The target was a diheme cytochrome c from Pseudomonadota.

Target sequence: MTKLSKPLCALLLLAGLATQSAQADELRPAGHNATWQKECGTCHVAYPPSLLPAASWREMMNTLDRHFGTDASLEAAQAKEILNFLTANAGRRAALDRDGKPLQRITETNWFRHEHDEVPARLWKDARVKSPANCAACHQKAEAGDYSERSLRLPR

Starting minibinder sequence: MREEMHAQFSRELQAAKAAGDEVAQALVRQARSNFYNMYQILRRGGERAARAIREMIEGMTDQPPELVAEALRIHDALFEEIMLELQ

In silico complex, binder last:
Amino acid sequence: MTKLSKPLCALLLLAGLATQSAQADELRPAGHNATWQKECGTCHVAYPPSLLPAASWREMMNTLDRHFGTDASLEAAQAKEILNFLTANAGRRAALDRDGKPLQRITETNWFRHEHDEVPARLWKDARVKSPANCAACHQKAEAGDYSERSLRLPR
Amino acid sequence: MREEMHAQFSRELQAAKAAGDEVAQALVRQARSNFYNMYQILRRGGERAARAIREMIEGMTDQPPELVAEALRIHDALFEEIMLELQ
Repeated sequence: MTKLSKPLCALLLLAGLATQSAQADELRPAGHNATWQKECGTCHVAYPPSLLPAASWREMMNTLDRHFGTDASLEAAQAKEILNFLTANAGRRAALDRDGKPLQRITETNWFRHEHDEVPARLWKDARVKSPANCAACHQKAEAGDYSERSLRLPR
Repeated sequence: MREEMHAQFSRELQAAKAAGDEVAQALVRQARSNFYNMYQILRRGGERAARAIREMIEGMTDQPPELVAEALRIHDALFEEIMLELQ
């Protein structure tokens, strides 16, 4: 058996925390899925499905083992559930790269670039932001799906 | 911390796949899930949640002390990172 590193072994001690997941019968916004929120929303906010077309989500979910340089692969049943959710709620805008393949980076879509063209370039490099993909750095309620200007706060 | 652990999970999952070790693959995925569950609890619950989790880890007197210490290190660093992001 392959030996796991000390950090991973230490994290295995924390199995009890899994029972505290937010699976309570709370009201949820339309277009929400608990598995998607948990699996896609821990490393970064779970991006709204409407931000990419279905073809982009399918390509992304088929290549999770190299998800932007990282193996984020999931168990097959979880991946299938998430893909069904993403494609059912996908955006209508085409998002293709130069080779005609589905774009997978929301920040590279024409829509994203136009919506954020007023953000100063220095802000994307601010330590509290780090990248354009960190929606929550400015959209304070991004985790709840609120991207309105009312919840917008730029780092100073 | 999140970026560091994210990279660590990816490296160890790939190593387990290359070795054909299904048990190791499952254990890496479980460790990853436990880490992200902790992150969500800390993000929602702030200092109160951090205190509760820390006390839980400190109470693991029947586990190897070096693993308990490592769990505390990860927890404390993760919580400090979350607090900086919520500034």

Every structure and every effect on binding here was predicted by computer, and none was measured.

## Round 1: F9H+E12L+D21L+L27I

We began with F9H+E12L+D21L+L27I, all facing the target's N-terminal stretch. The binder's F9 lay against target L8 and L11, E12 hydrogen-bonded to target S5, D21 to target T2, and L27 touched target L4 and L12.

Applied to this binder, the changes yielded a looser predicted binder and were dropped. The variant could not be placed reliably on the target. Giving up hydrogen-bonding carboxylates while putting a polar ring among leucines may have hurt, but the causes could not be separated.

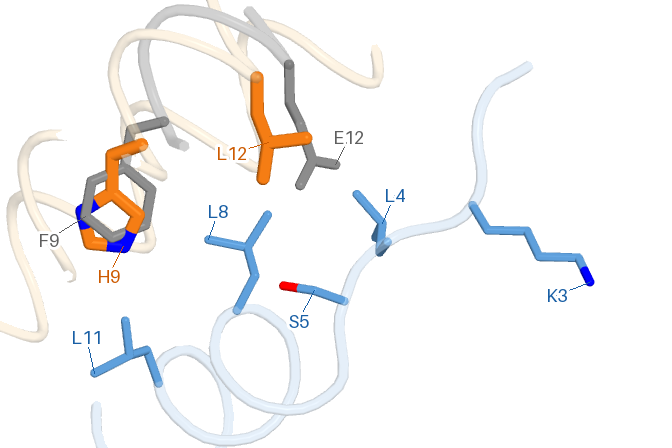
E12L and F9H near target S5, L8 and L11, with old side chains gray, new ones orange and target residues blue. Here and below, any dashes link polar atoms that lie close in one sampled model; the text follows the consensus of the predictions, so the two can differ.

## Round 2: Y36D+R43F

Next came Y36D+R43F, on the binder's second helix. Y36 rested on target T42, and R43 formed a salt bridge with target E143.

The predicted binding call was no change, so the starting design stayed. The variant's position on the target was uncertain, leaving no trustworthy contacts to explain the tie.

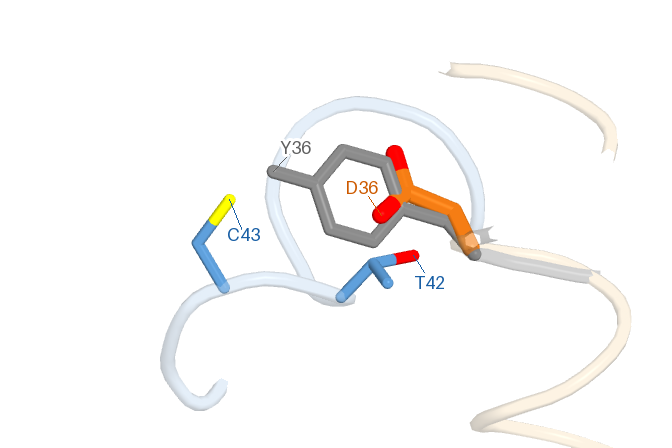
Y36D laid onto the earlier design's pose, beside target T42 and C43.

## Round 3: Y36H

Y36H replaced that same tyrosine, the one against target T42, on its own.

Predicted binding went up sharply, and this became the best design so far. H36 kept the contact with T42, reached target K38 and E39, and hydrogen-bonded to E39. Elsewhere, binder R2 shifted its hydrogen bond from the backbone of target C43 to that of T42. A compact ring able to donate a hydrogen bond probably suited this charged, polar patch better than tyrosine did.

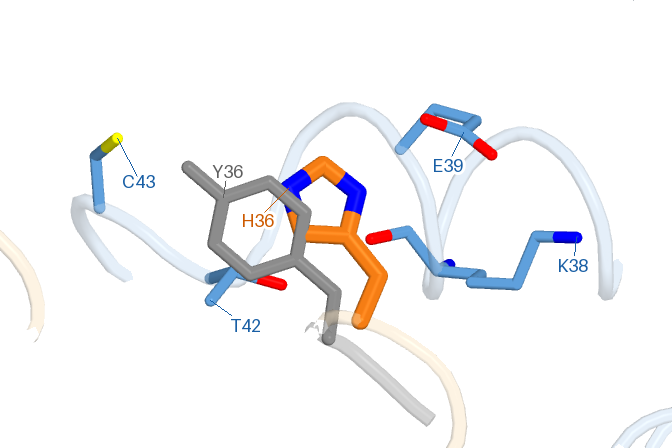
Y36H beside target K38, E39, T42 and C43.

## Round 4: F9Y

F9Y added a hydroxyl to the first-helix ring that sat against target L8 and L11.

The prediction was that this might make the binder less potent than the best design so far, and it was set aside. Y9 touched the same leucines, and binder Y39 even gained a hydrogen bond to target E143, so the contacts did not explain the loss. Perhaps the hydroxyl was costly to bury in such greasy surroundings.

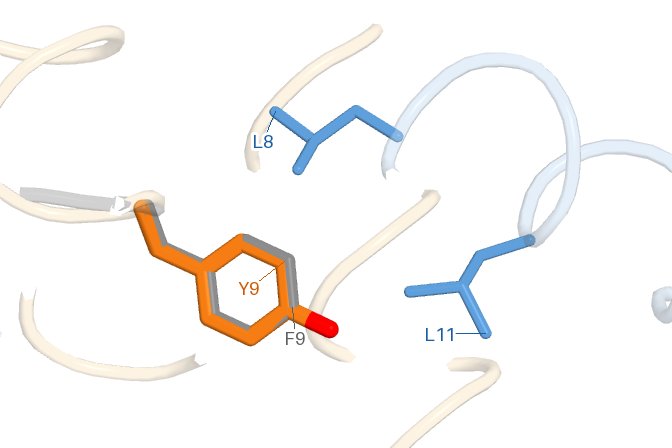
F9Y beside target L8 and L11.

## Round 5: R29E

R29E reversed a charge on the second helix. The arginine hydrogen-bonded to target S73, leaned on L74 and made a salt bridge with E75.

Introduced into the best design so far, it produced a large loss in predicted binding and was discarded. No dependable model of the complex emerged. The likely trouble was an acid facing the target's own acid, E75.

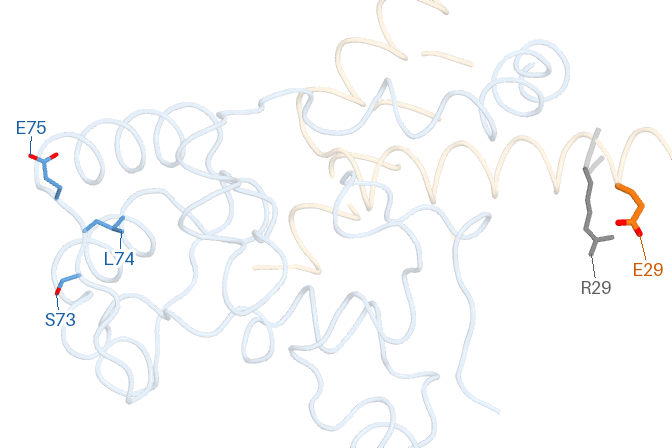
R29E beside target S73, L74 and E75.

## Round 6: H6R+Q14A+L27Q+L67D

H6R+Q14A+L27Q+L67D spanned three binder helices. H6 touched target T42 and C43, Q14 touched target D71, L27 met target L12, and L67 covered target C9 and A10.

In the prediction, the set appeared to impair binding, and it was not kept. R6 hydrogen-bonded to target T70 and Q27 moved to target L4, but A14 had no lasting contact and D67 only grazed the target. Binder K17 also lost its hydrogen bond to target S73. Poorer hydrophobic packing and a weaker hold around target D71 could both have contributed.

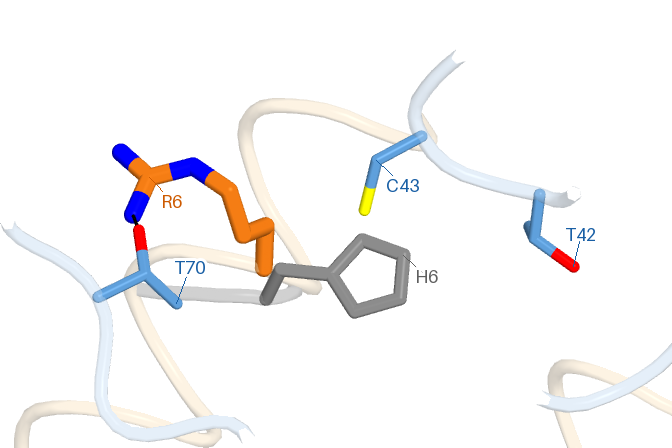
H6R beside target T42, C43 and T70.

## Round 7: I41T

I41T put a smaller, polar residue where the binder's isoleucine touched target L17.

The change yielded a binder predicted to be equivalent to the best design so far, which stayed in place. T41 made no consistent contact with the target, suggesting that the isoleucine's contribution had been modest.

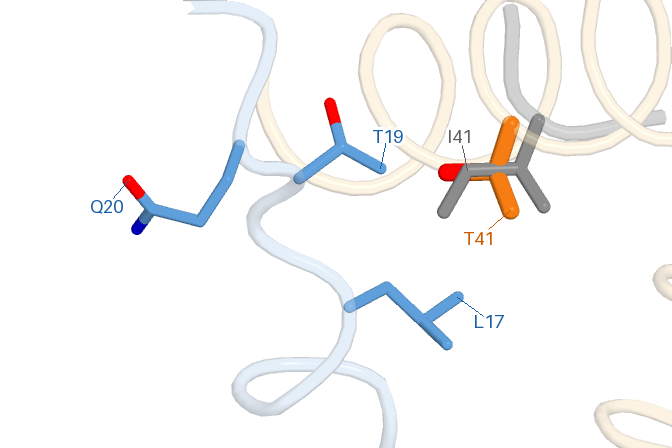
I41T near target L17, T19 and Q20.

## Round 8: S10T

S10T added a methyl group to a first-helix serine that touched target D71 and hydrogen-bonded to its backbone.

The computed call was no change in binding, and the serine remained. T10 preserved the hydrogen bond and also touched target T70. Apparently either small hydroxyl side chain could do the job.

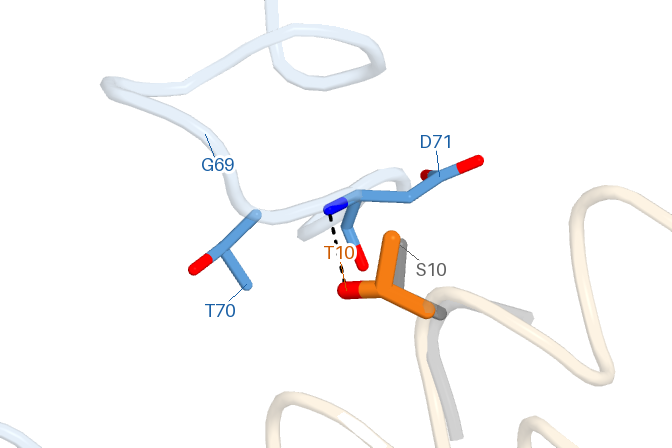
S10T beside target G69, T70 and D71.

## Round 9: F35L

F35L exchanged one hydrophobic residue for another on the second helix, where the phenylalanine pressed against target L11.

Predicted binding went down steeply, so F35 stayed. L35 still touched L11, but contacts shifted elsewhere: binder R32 lost its hydrogen bond to the backbone of target D71, while binder Q40 gained one to target E143. The larger ring may have filled space that kept the helix properly seated.

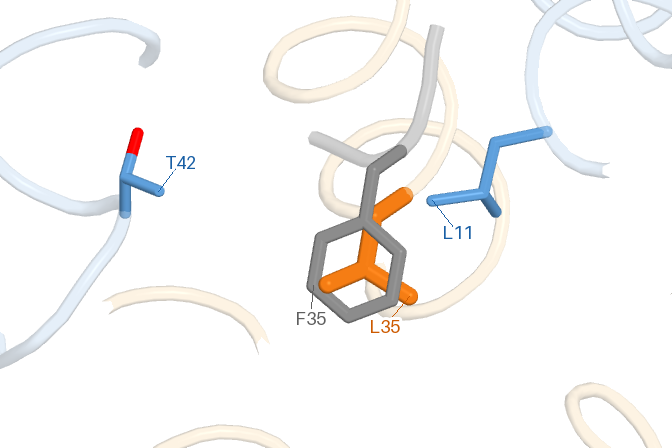
F35L near target L11 and T42.

## Round 10: R2N+N37D

In R2N+N37D, the binder's R2 had touched target T42 and hydrogen-bonded to its backbone, while N37 had lain against target L17 and K38.

The models suggested that the pair might make the binder more potent, and it became the best design so far. N2 kept the backbone hydrogen bond, and D37 added a salt bridge to target K38 and a contact with A18. That charge pairing was a plausible reason, though neither change was tried alone.

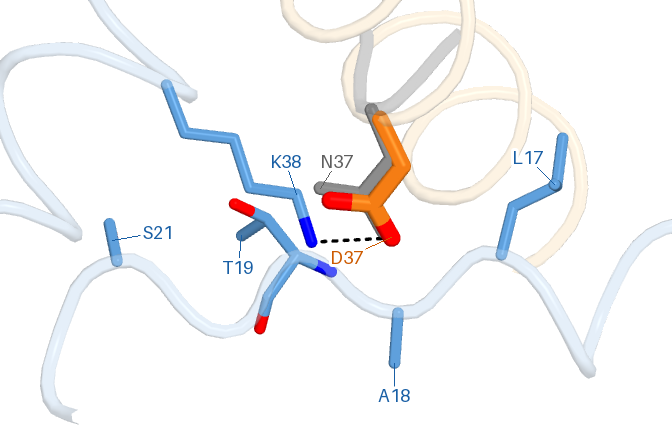
N37D among target L17, A18, S21 and K38.

## Round 11: R29F+Q40R+M60Q+A71D

Then came R29F+Q40R+M60Q+A71D. The binder's R29 hydrogen-bonded to target S73 and touched L74, and Q40 hydrogen-bonded to target Q37, G41 and T42. M60 rested on target L13, and A71 just brushed target A10.

Introduced into the best design so far, these changes produced a gain in predicted binding, and all were carried forward. F29 lay across target L74 and E75. R40 hydrogen-bonded to target S21 and formed a salt bridge with D25. The binder's Q60 and D71 hydrogen-bonded to the backbone at target L13 and L11, respectively.

Any of these could have helped. Position 29 evidently did not require a positive charge, which fitted the idea that repulsion had undermined R29E.

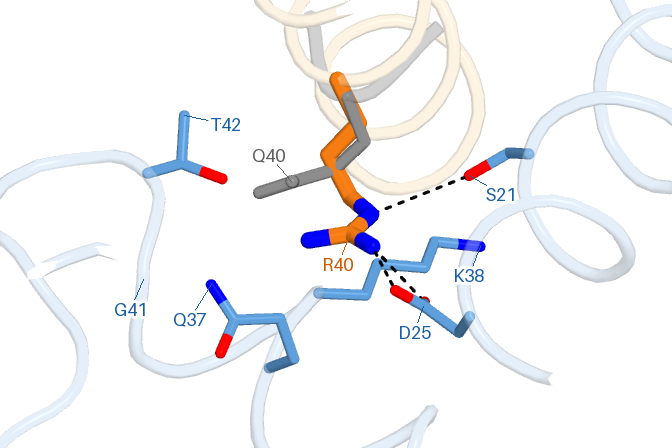
Q40R among target S21, D25, Q37, K38 and T42.

## Round 12: F29E+R32K+R40E+R43K

F29E+R32K+R40E+R43K altered the second helix. F29 covered target L74 and E75, R32 hydrogen-bonded to the backbone of target S73, and R40 and R43 paired with target D25 and E143, respectively.

The combination appeared to impair predicted binding severely and was rejected. How it would sit on the target was unresolved. The new glutamates would have faced target E75 and D25, making repulsion a reasonable suspect, although the shorter lysines might also have mattered.

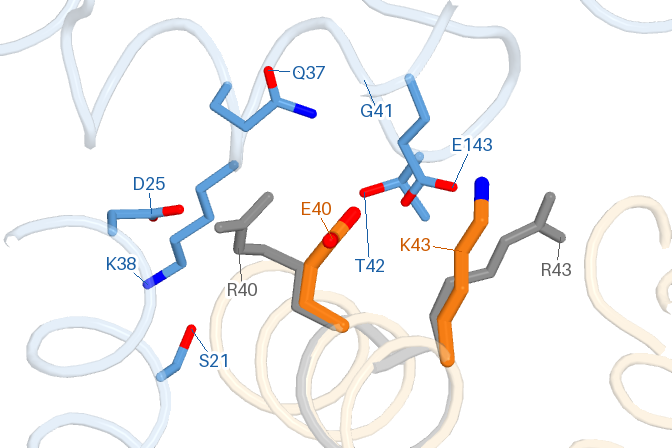
R40E and R43K laid onto the earlier design's pose, near target S21, D25, K38 and E143.

## Round 13: Q14E+D21N

Q14E+D21N turned an amide into an acid and an acid into an amide. The binder's Q14 hydrogen-bonded to target D71, and D21 to both the side chain and backbone of target T2.

Together they yielded a looser predicted binder and were left behind. E14 lost its hydrogen bond and set a negative charge close to target D71, while N21 no longer bonded to the backbone of T2. Either could have accounted for the decline.

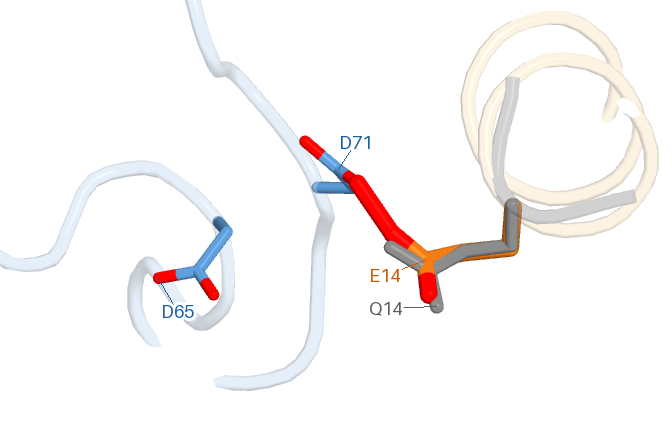
Q14E near target D65 and D71.

## Round 14: H36D

H36D revisited the binder histidine that touched target K38, E39 and T42 and hydrogen-bonded to E39.

The predicted call was a large loss, and the histidine stayed. As with the aspartate in round 2, no convincing binding arrangement was found. Aspartate probably both forfeited the hydrogen bond and repelled E39. The earlier tie may have reflected a weaker comparison design, which lacked H36.

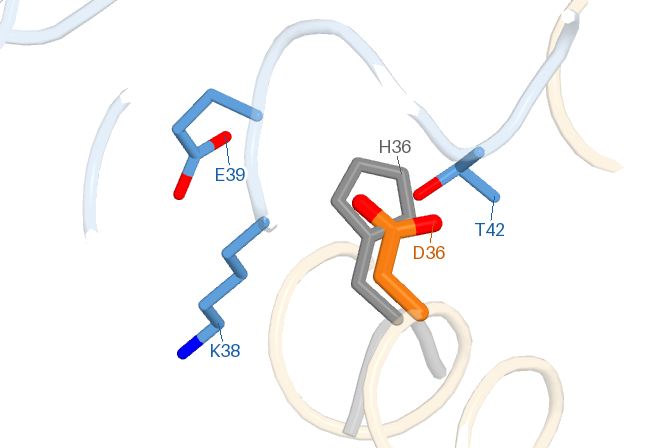
H36D beside target K38, E39 and T42.

## Round 15: E12L+F29Y+Y39Q+D71F

In E12L+F29Y+Y39Q+D71F, the binder's E12 had hydrogen-bonded to target S5, F29 had covered target L74 and E75, and Y39 had touched target T42. Binder D71 had hydrogen-bonded to the backbone of target L11.

Predicted binding fell a long way, and the changes were not adopted. Y29 kept similar contacts and Q39 gained a hydrogen bond to the backbone of target T42. However, L12 and F71 made only packing contacts, and binder D37 and M38 came away from target L17. Losing polar anchors or crowding the interface with F71 might have been responsible.

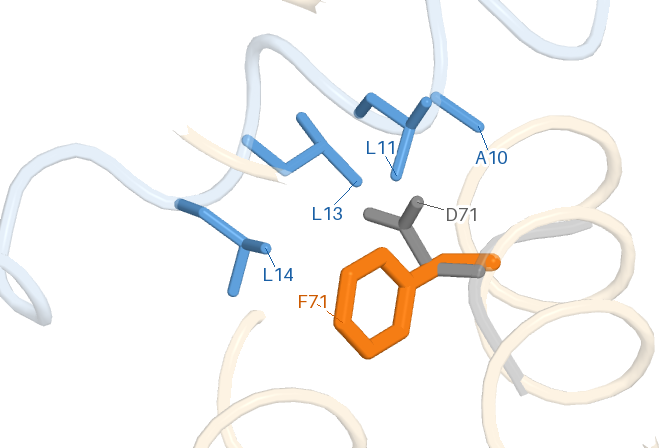
D71F beside target A10, L11, L13 and L14.

## What the target wanted

The best design overall came from round 11. It carried R2N+R29F+Y36H+N37D+Q40R+M60Q+A71D and was predicted to bind far better than the start, with a confidently modelled interface.

Final sequence: MNEEMHAQFSRELQAAKAAGDEVAQALVFQARSNFHDMYRILRRGGERAARAIREMIEGQTDQPPELVAEDLRIHDALFEEIMLELQ

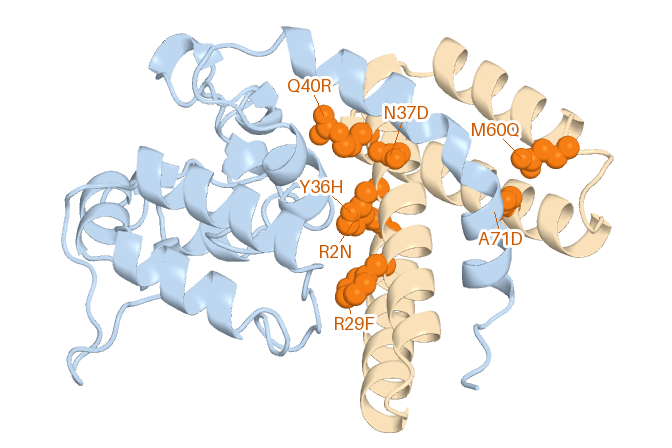
The final complex, with the target pale blue, the binder pale orange and side chains that differ from the start as orange spheres.

The predictions favored hydrophobic cover for the target's leucine-rich N-terminal helix, particularly phenylalanine at binder positions 9 and 35, where tyrosine and leucine, respectively, fell short. The clearest single gain was histidine at binder position 36, bonding to target E39.

Around that core, they favored matched charges and hydrogen bonds, though this evidence came from grouped changes. Binder D37 paired with target K38, R40 with target D25, and Q14 with target D71. Binder E12 and D21 held the target's N-terminus, while Q60 and D71 reached the backbone of its helix. Position 29 accepted arginine or phenylalanine, and positions 10 and 41 tolerated threonine.

Above all, the predictions argued against acids facing the target's acids: at binder positions 29 and 36, and probably at 14 and 40 too.